# Tuning a nanobody against a thioredoxin-like fold protein

The target is a thioredoxin-like fold domain-containing protein from Vibrionaceae.

Target sequence: MNKKISLLCVGLACLGALIGADQYNRYQTRIEAGKPFIPIEGKHYQVISKSEEVNALLTKLGVKEGETFEIMSYTCPACKSMEPMLDFFEAKGVPIQKFQIGMDTLPLAEAEYFVKEKSASNLNAFRKEMFIKMLSSAPAHEKITFAKQIPLEYGLSLDDLAAFDVKATTYKQLTLALADKLQVTHTPTIYVAGQYELIQKNHDSFEQFSKTFEHALNLGKPASVPEAEQK

Starting nanobody, numbered sequentially rather than by an antibody scheme: EVQLVESGGGLVQPGGSLRLSCAASGRTYSSISSGWFRQAPGKGRELVASILWSGGSTYYPDSVEGRFTISRDNAKRMVYLQMNSLRAEDTAVYYCAAEVRDPDDGEKFYWGQGTQVTVSS

All structures and binding changes described here are computational predictions, and none has been confirmed by measurement.

## CDR1 and CDR3 contacts

The first candidate carries G35L, in CDR1. Think of G35L as a predicted downgrade to binding. The binder's Gly35 only grazes the target's Met103, and with leucine there the nanobody can no longer be placed reliably on the target. Glycine has no side chain, so one inference is that the site has little room for added bulk. The starting design remains the running best.

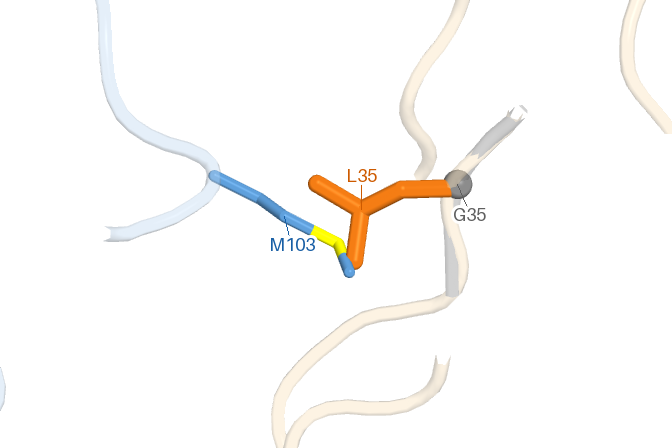
G35L is laid onto the earlier design's pose beside target Met103, with the old side chain gray, the new one orange and the target blue. Here and below, any dashes link polar atoms that lie close in one sampled model; the text counts only contacts that most of the models share.

The next candidate carries G106F, in CDR3. With G106F, predicted binding improves greatly. The binder's Gly106 makes only glancing contact with target Ala78 and Thr187, whereas the phenyl ring rests against Ala78, His186, Pro188 and Gln200. The ring probably covers a surface that glycine leaves bare, burying nonpolar area as it does so. Elsewhere, binder Tyr59 gains contact with target Thr105, and binder Phe109 with target Gly102. This candidate becomes the running best.

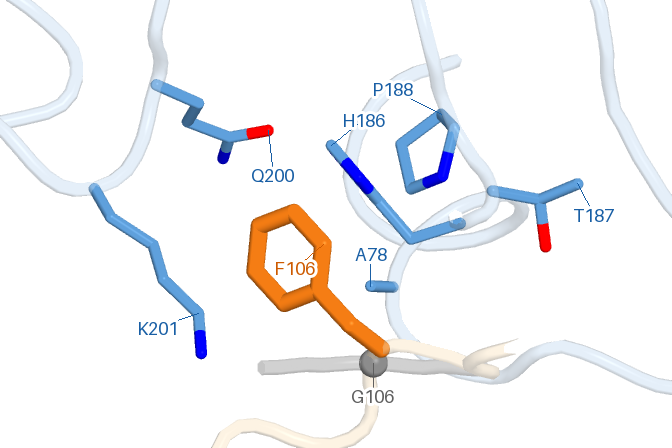
G106F is shown with target Ala78, His186, Thr187, Pro188, Gln200 and Lys201.

With G35Y in place, the binder is predicted to fall far short of the running best. The light touch of binder Gly35 on target Met103 again gives way to a complex with no dependable arrangement. Tyrosine is larger than leucine, so crowding remains a reasonable guess. Gly35 stays.

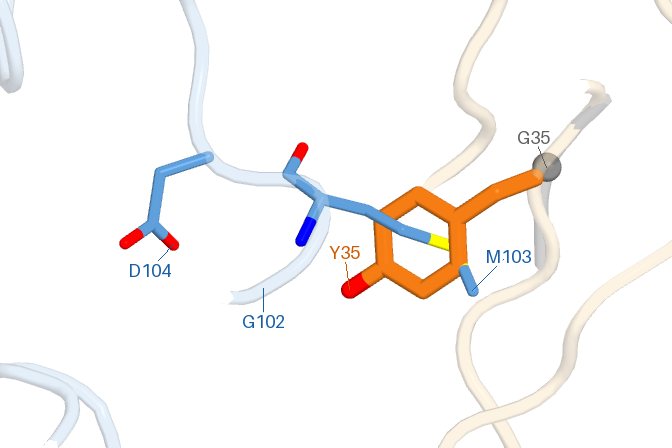
G35Y is laid onto the earlier design's pose near target Gly102, Met103 and Asp104.

Summary for E99Q, in CDR3: a predicted improvement. The binder's Glu99 lies against target Gly102 and Met103 and hydrogen-bonds to the Met103 backbone. Glutamine keeps these contacts and adds a hydrogen bond to target Thr75, while binder Glu107 gains one to target Ser73. An amide has nearly the shape of a carboxylate but can donate hydrogen bonds, and its neutrality may be welcome near the target's Asp104. E99Q joins G106F in the running best.

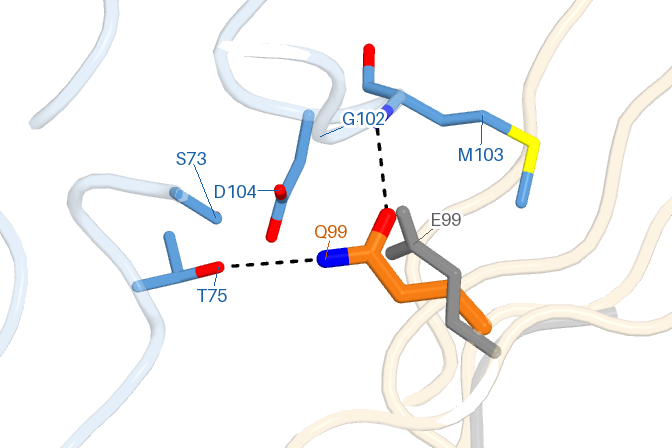
E99Q is shown with target Ser73, Thr75, Gly102, Met103 and Asp104.

The binder bearing S34R/G35H underperforms the running best in the prediction. Both original CDR1 residues brush target Met103. After the swaps, Arg34 has no lasting partner, while His35 leans on Met103 and hydrogen-bonds to its backbone. Binder Gln99, however, loses its own bond to that backbone and its contact with target Gly102. Histidine may be competing with Gln99, although the two swaps cannot be judged separately. Despite some added packing elsewhere, neither is kept.

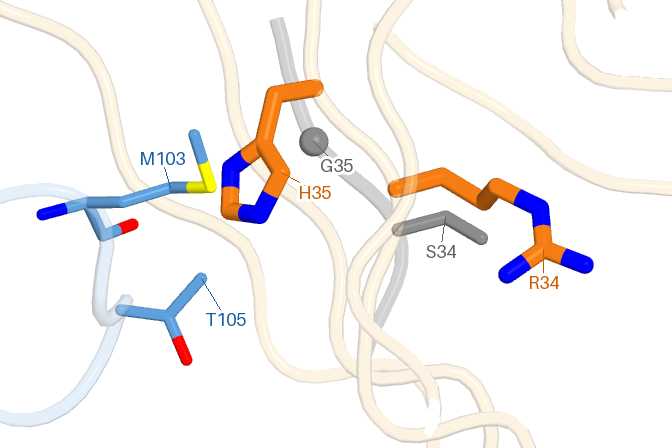
S34R/G35H is shown with target Met103 and Thr105.

## CDR3 along the target's Cys76 and His186 loops

Think of R101F/F106V as a large downgrade to predicted binding. In the running best, binder Arg101 hydrogen-bonds to the backbone of target Thr75 and lies against Pro77, while binder Phe106 covers the patch around target Pro188. The candidate has no trustworthy bound structure. Phenylalanine cannot supply arginine's side-chain hydrogen bond, and valine lacks the reach of a ring, so either swap could be responsible. Both are dropped.

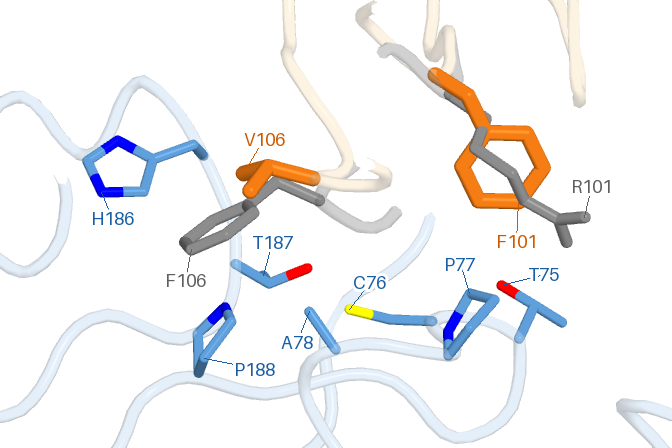
R101F/F106V is shown with target Thr75 to Ala78 and His186 to Pro188.

With Q99E/R101S, computed binding weakens sharply. The binder's Glu99 still touches target Gly102 and Met103, but here it lacks both of glutamine's hydrogen bonds and sits near the like charge of target Asp104. Binder Ser101, much shorter than arginine, gives up target Thr75 and Pro77. Undoing E99Q presumably explains part of the loss, and shortening position 101 may add to it. The running best is unchanged.

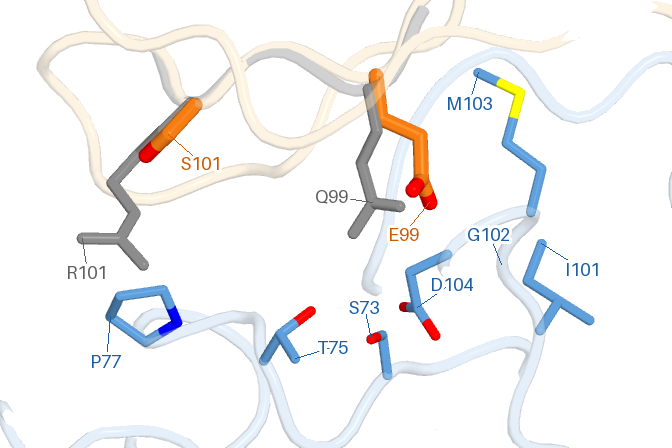
Q99E/R101S is shown with target Ser73, Thr75, Pro77 and Ile101 to Asp104.

With S33V/F106S in place, the binder is expected to underperform the running best. In CDR1, Val33 keeps serine's contact with target Met103 and also reaches target Asp104. In CDR3, Ser106 merely skims target Cys76, Ala78 and Thr187, although binder Asp105 now meets Ala78. Loss of the ring's packing is the likelier cause, given the effect of G106F alone, but this pair does not isolate it. Neither swap is kept.

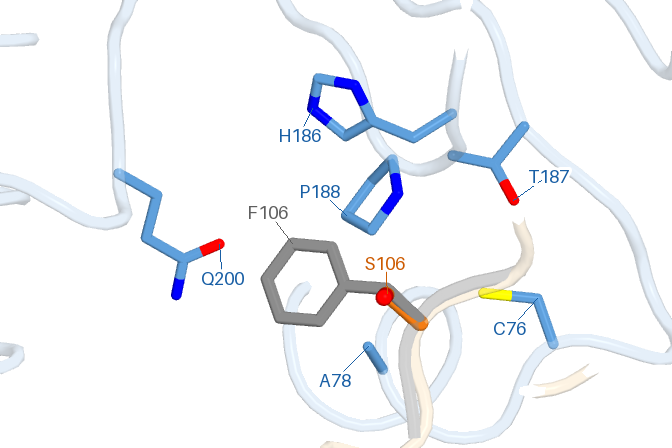
F106S is shown with target Cys76, Ala78, His186, Thr187, Pro188 and Gln200.

Summary for F109K: a large predicted setback. Phe109, in CDR3, nestles against target Ile101, Gly102, His186 and Thr187, and its backbone hydrogen-bonds to that of Thr185. Lysine retains only faint contact with Ile101 and Thr185, and the backbone bond disappears. A flexible, charged chain seems a poor substitute for a flat ring that bridges two target loops. Phe109 stays.

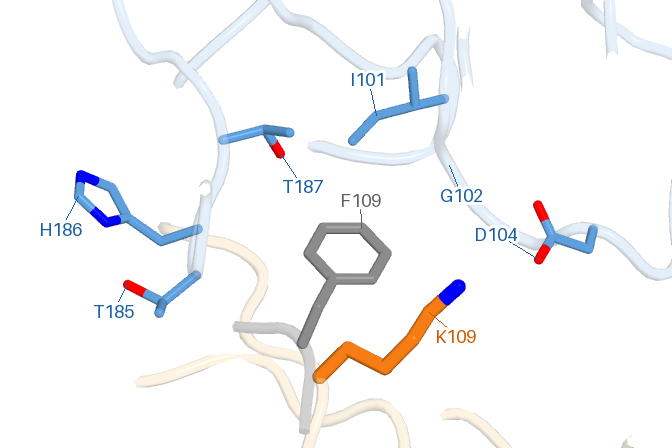
F109K is shown with target Ile101, Gly102, Asp104 and Thr185 to Thr187.

The binder bearing E107R is predicted to perform far worse than the running best. Glu107, in CDR3, hydrogen-bonds to target Ser73 and Thr75, contacts Thr75 and Cys76, and pairs backbone to backbone with Thr187. Arginine preserves that pairing and the Cys76 contact, but loses Ser73 and turns to the Thr75 backbone and Pro77. Binder Arg101 loses exactly those partners, suggesting that the new arginine displaces the existing one. The swap is dropped.

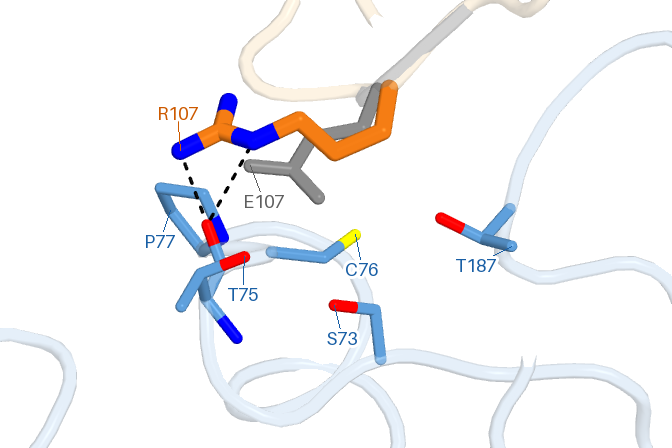
E107R is shown with target Ser73, Thr75, Cys76, Pro77 and Thr187.

Think of S57V/F109G as a steep downgrade to modelled binding. In CDR2, Val57 firms up serine's marginal contact with target Ala140 and His141. Binder Gly109 keeps the backbone bond to target Thr185 but loses all of the ring's packing. Read alongside F109K, this suggests that the side chain at 109 matters even when the backbone bond survives. The separate effect of S57V is unknown, and neither swap is carried forward.

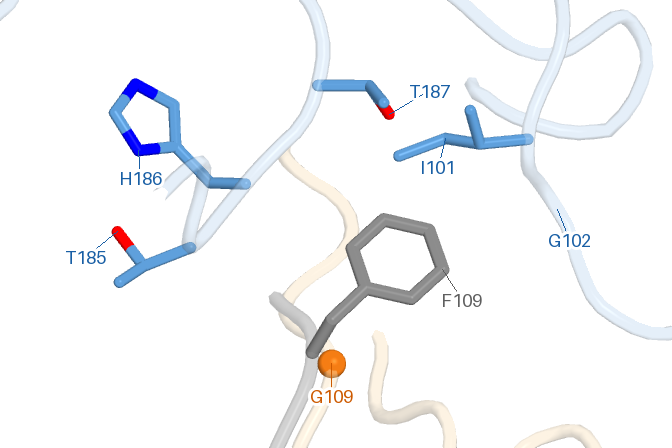
F109G is shown with target Ile101, Gly102 and Thr185 to Thr187.

With S33D/F106Y, predicted binding holds about steady. Binder Tyr106 keeps a ring against target Ala78, His186 and Gln200, losing Pro188 but adding a hydrogen bond to Gln200. Binder Asp33 gives up serine's contact with target Met103 and approaches the like-charged target Asp104. Binder Glu107 also loses its bonds to target Ser73 and Thr75. Tyrosine appears tolerable at 106, though gains and losses may be cancelling. The running best stands.

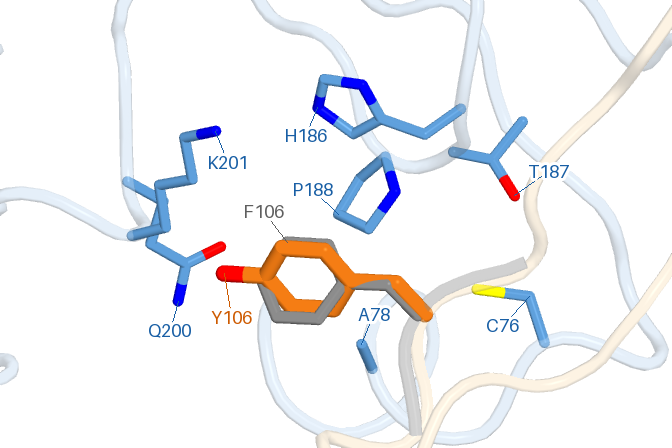
F106Y is shown with target Cys76, Ala78, His186 to Pro188, Gln200 and Lys201.

## Around the target's Met103

With S33N in place, the binder appears to roughly match the running best in the prediction. Asn33 touches target Met103 more lightly than serine does, and binder Gln99 slips off target Gly102. Meanwhile, binder Ser50 gains a hydrogen bond to the Met103 backbone. These small shifts may offset one another, and Ser33 is retained.

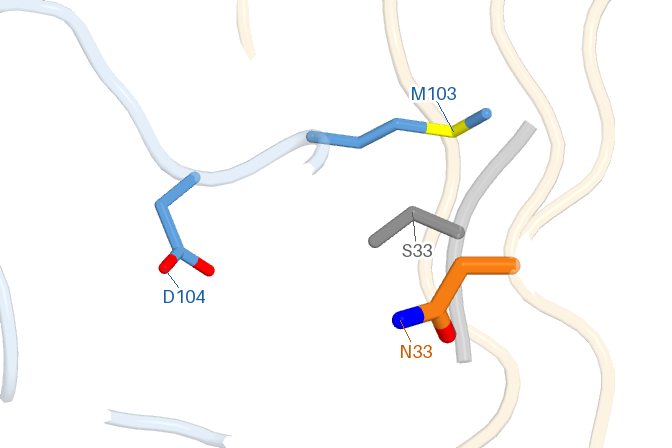
S33N is shown with target Met103 and Asp104.

Summary for Q99Y: a predicted setback. Binder Tyr99 keeps only the contact with target Gly102, giving up the packing against Met103 and the hydrogen bonds to Thr75 and the Met103 backbone. New contacts from the binder's framework residues Arg45 and Leu47 apparently do not compensate. The rigid ring probably cannot place its polar group where glutamine places its amide. Gln99 stays.

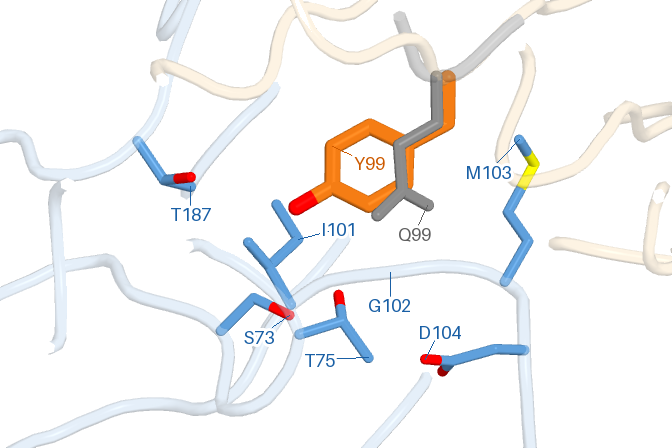
Q99Y is shown with target Ser73, Thr75, Ile101 to Asp104 and Thr187.

## CDR2 and CDR3 near the target's Ala140 and Thr185

The binder bearing S50Y/S57N, both in CDR2, is computed to perform much like the running best. Where Ser50 only grazes target Met103, tyrosine spreads across target Met103, Asp104 and Pro107. Binder Asn57 settles against target Ala140, replacing serine's faint contacts with Ala140 and His141, while binder Gln99 loses target Gly102. The contacts do not clearly explain why the extra packing brings no gain. Neither swap is kept.

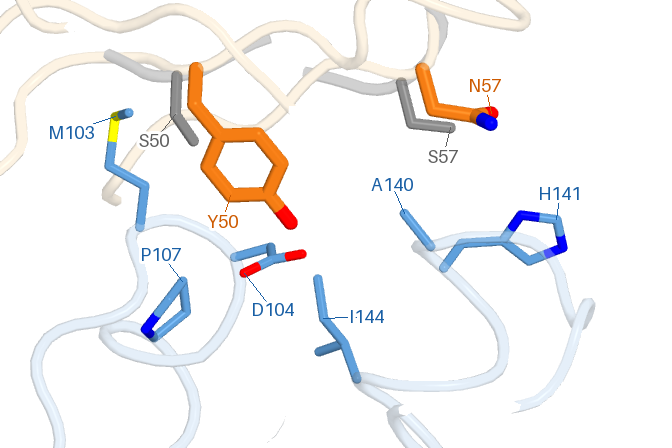
S50Y/S57N is shown with target Met103, Asp104, Pro107, Ala140, His141 and Ile144.

Think of G55D/K108W as a predicted upgrade to binding. In CDR2, Gly55 has no consistent partner, whereas aspartate hydrogen-bonds to the backbone of target Ala140. In CDR3, Lys108 hardly reaches target Thr185 and His186, whereas tryptophan lays its broad ring against both. The binder's Asp102 and Asp104 also form salt bridges with target Lys201, which binder Phe106 now touches. These gains seem to outweigh binder Glu107's lost bond to target Ser73 and lost packing against Thr75. Neither swap can be credited alone, and both enter the running best.

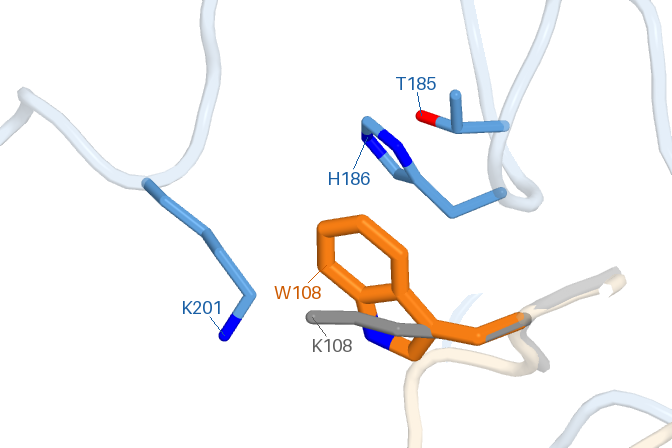
K108W is shown with target Thr185, His186 and Lys201.

## The whole interface

The best design overall carries G55D/E99Q/G106F/K108W. It is predicted to bind far better than the starting nanobody, and its interface is modelled with confidence.

Final sequence: EVQLVESGGGLVQPGGSLRLSCAASGRTYSSISSGWFRQAPGKGRELVASILWSDGSTYYPDSVEGRFTISRDNAKRMVYLQMNSLRAEDTAVYYCAAQVRDPDDFEWFYWGQGTQVTVSS

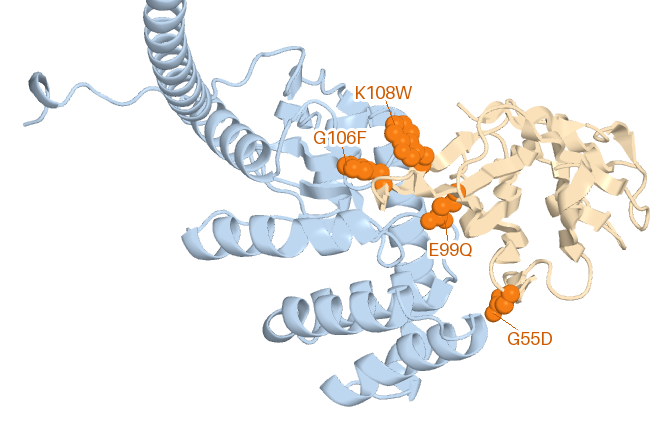
The final complex is shown with the target pale blue, the binder pale orange and the side chains that differ from the start as orange spheres.

The predictions favor a binder whose CDR3 carries most of the interface. Backbone hydrogen bonds join binder Asp105, Glu107 and Phe109 to target Ala78, Thr187 and Thr185, respectively. Along this stretch, the favored side chains are an aromatic ring at 106, glutamate at 107 and phenylalanine at 109. Glutamine at 99 links target Thr75 to the Met103 backbone, and arginine at 101 appears worth keeping, though it is only ever replaced alongside another swap.

Around this core, binder Asp55 and Trp108 are favored as a pair, with the binder's acidic residues at 102 and 104 facing target Lys201. Binder Phe37 and Ala97 give target Met103 nonpolar partners, while binder positions 33, 50 and 57 seem to tolerate some variation.

The predictions disfavor bulky replacements for binder Gly35, small side chains at 106, loss of the ring at 109, arginine at 107, and glutamate or tyrosine at 99. They also suggest caution with any new contact that takes a partner away from a residue already well placed.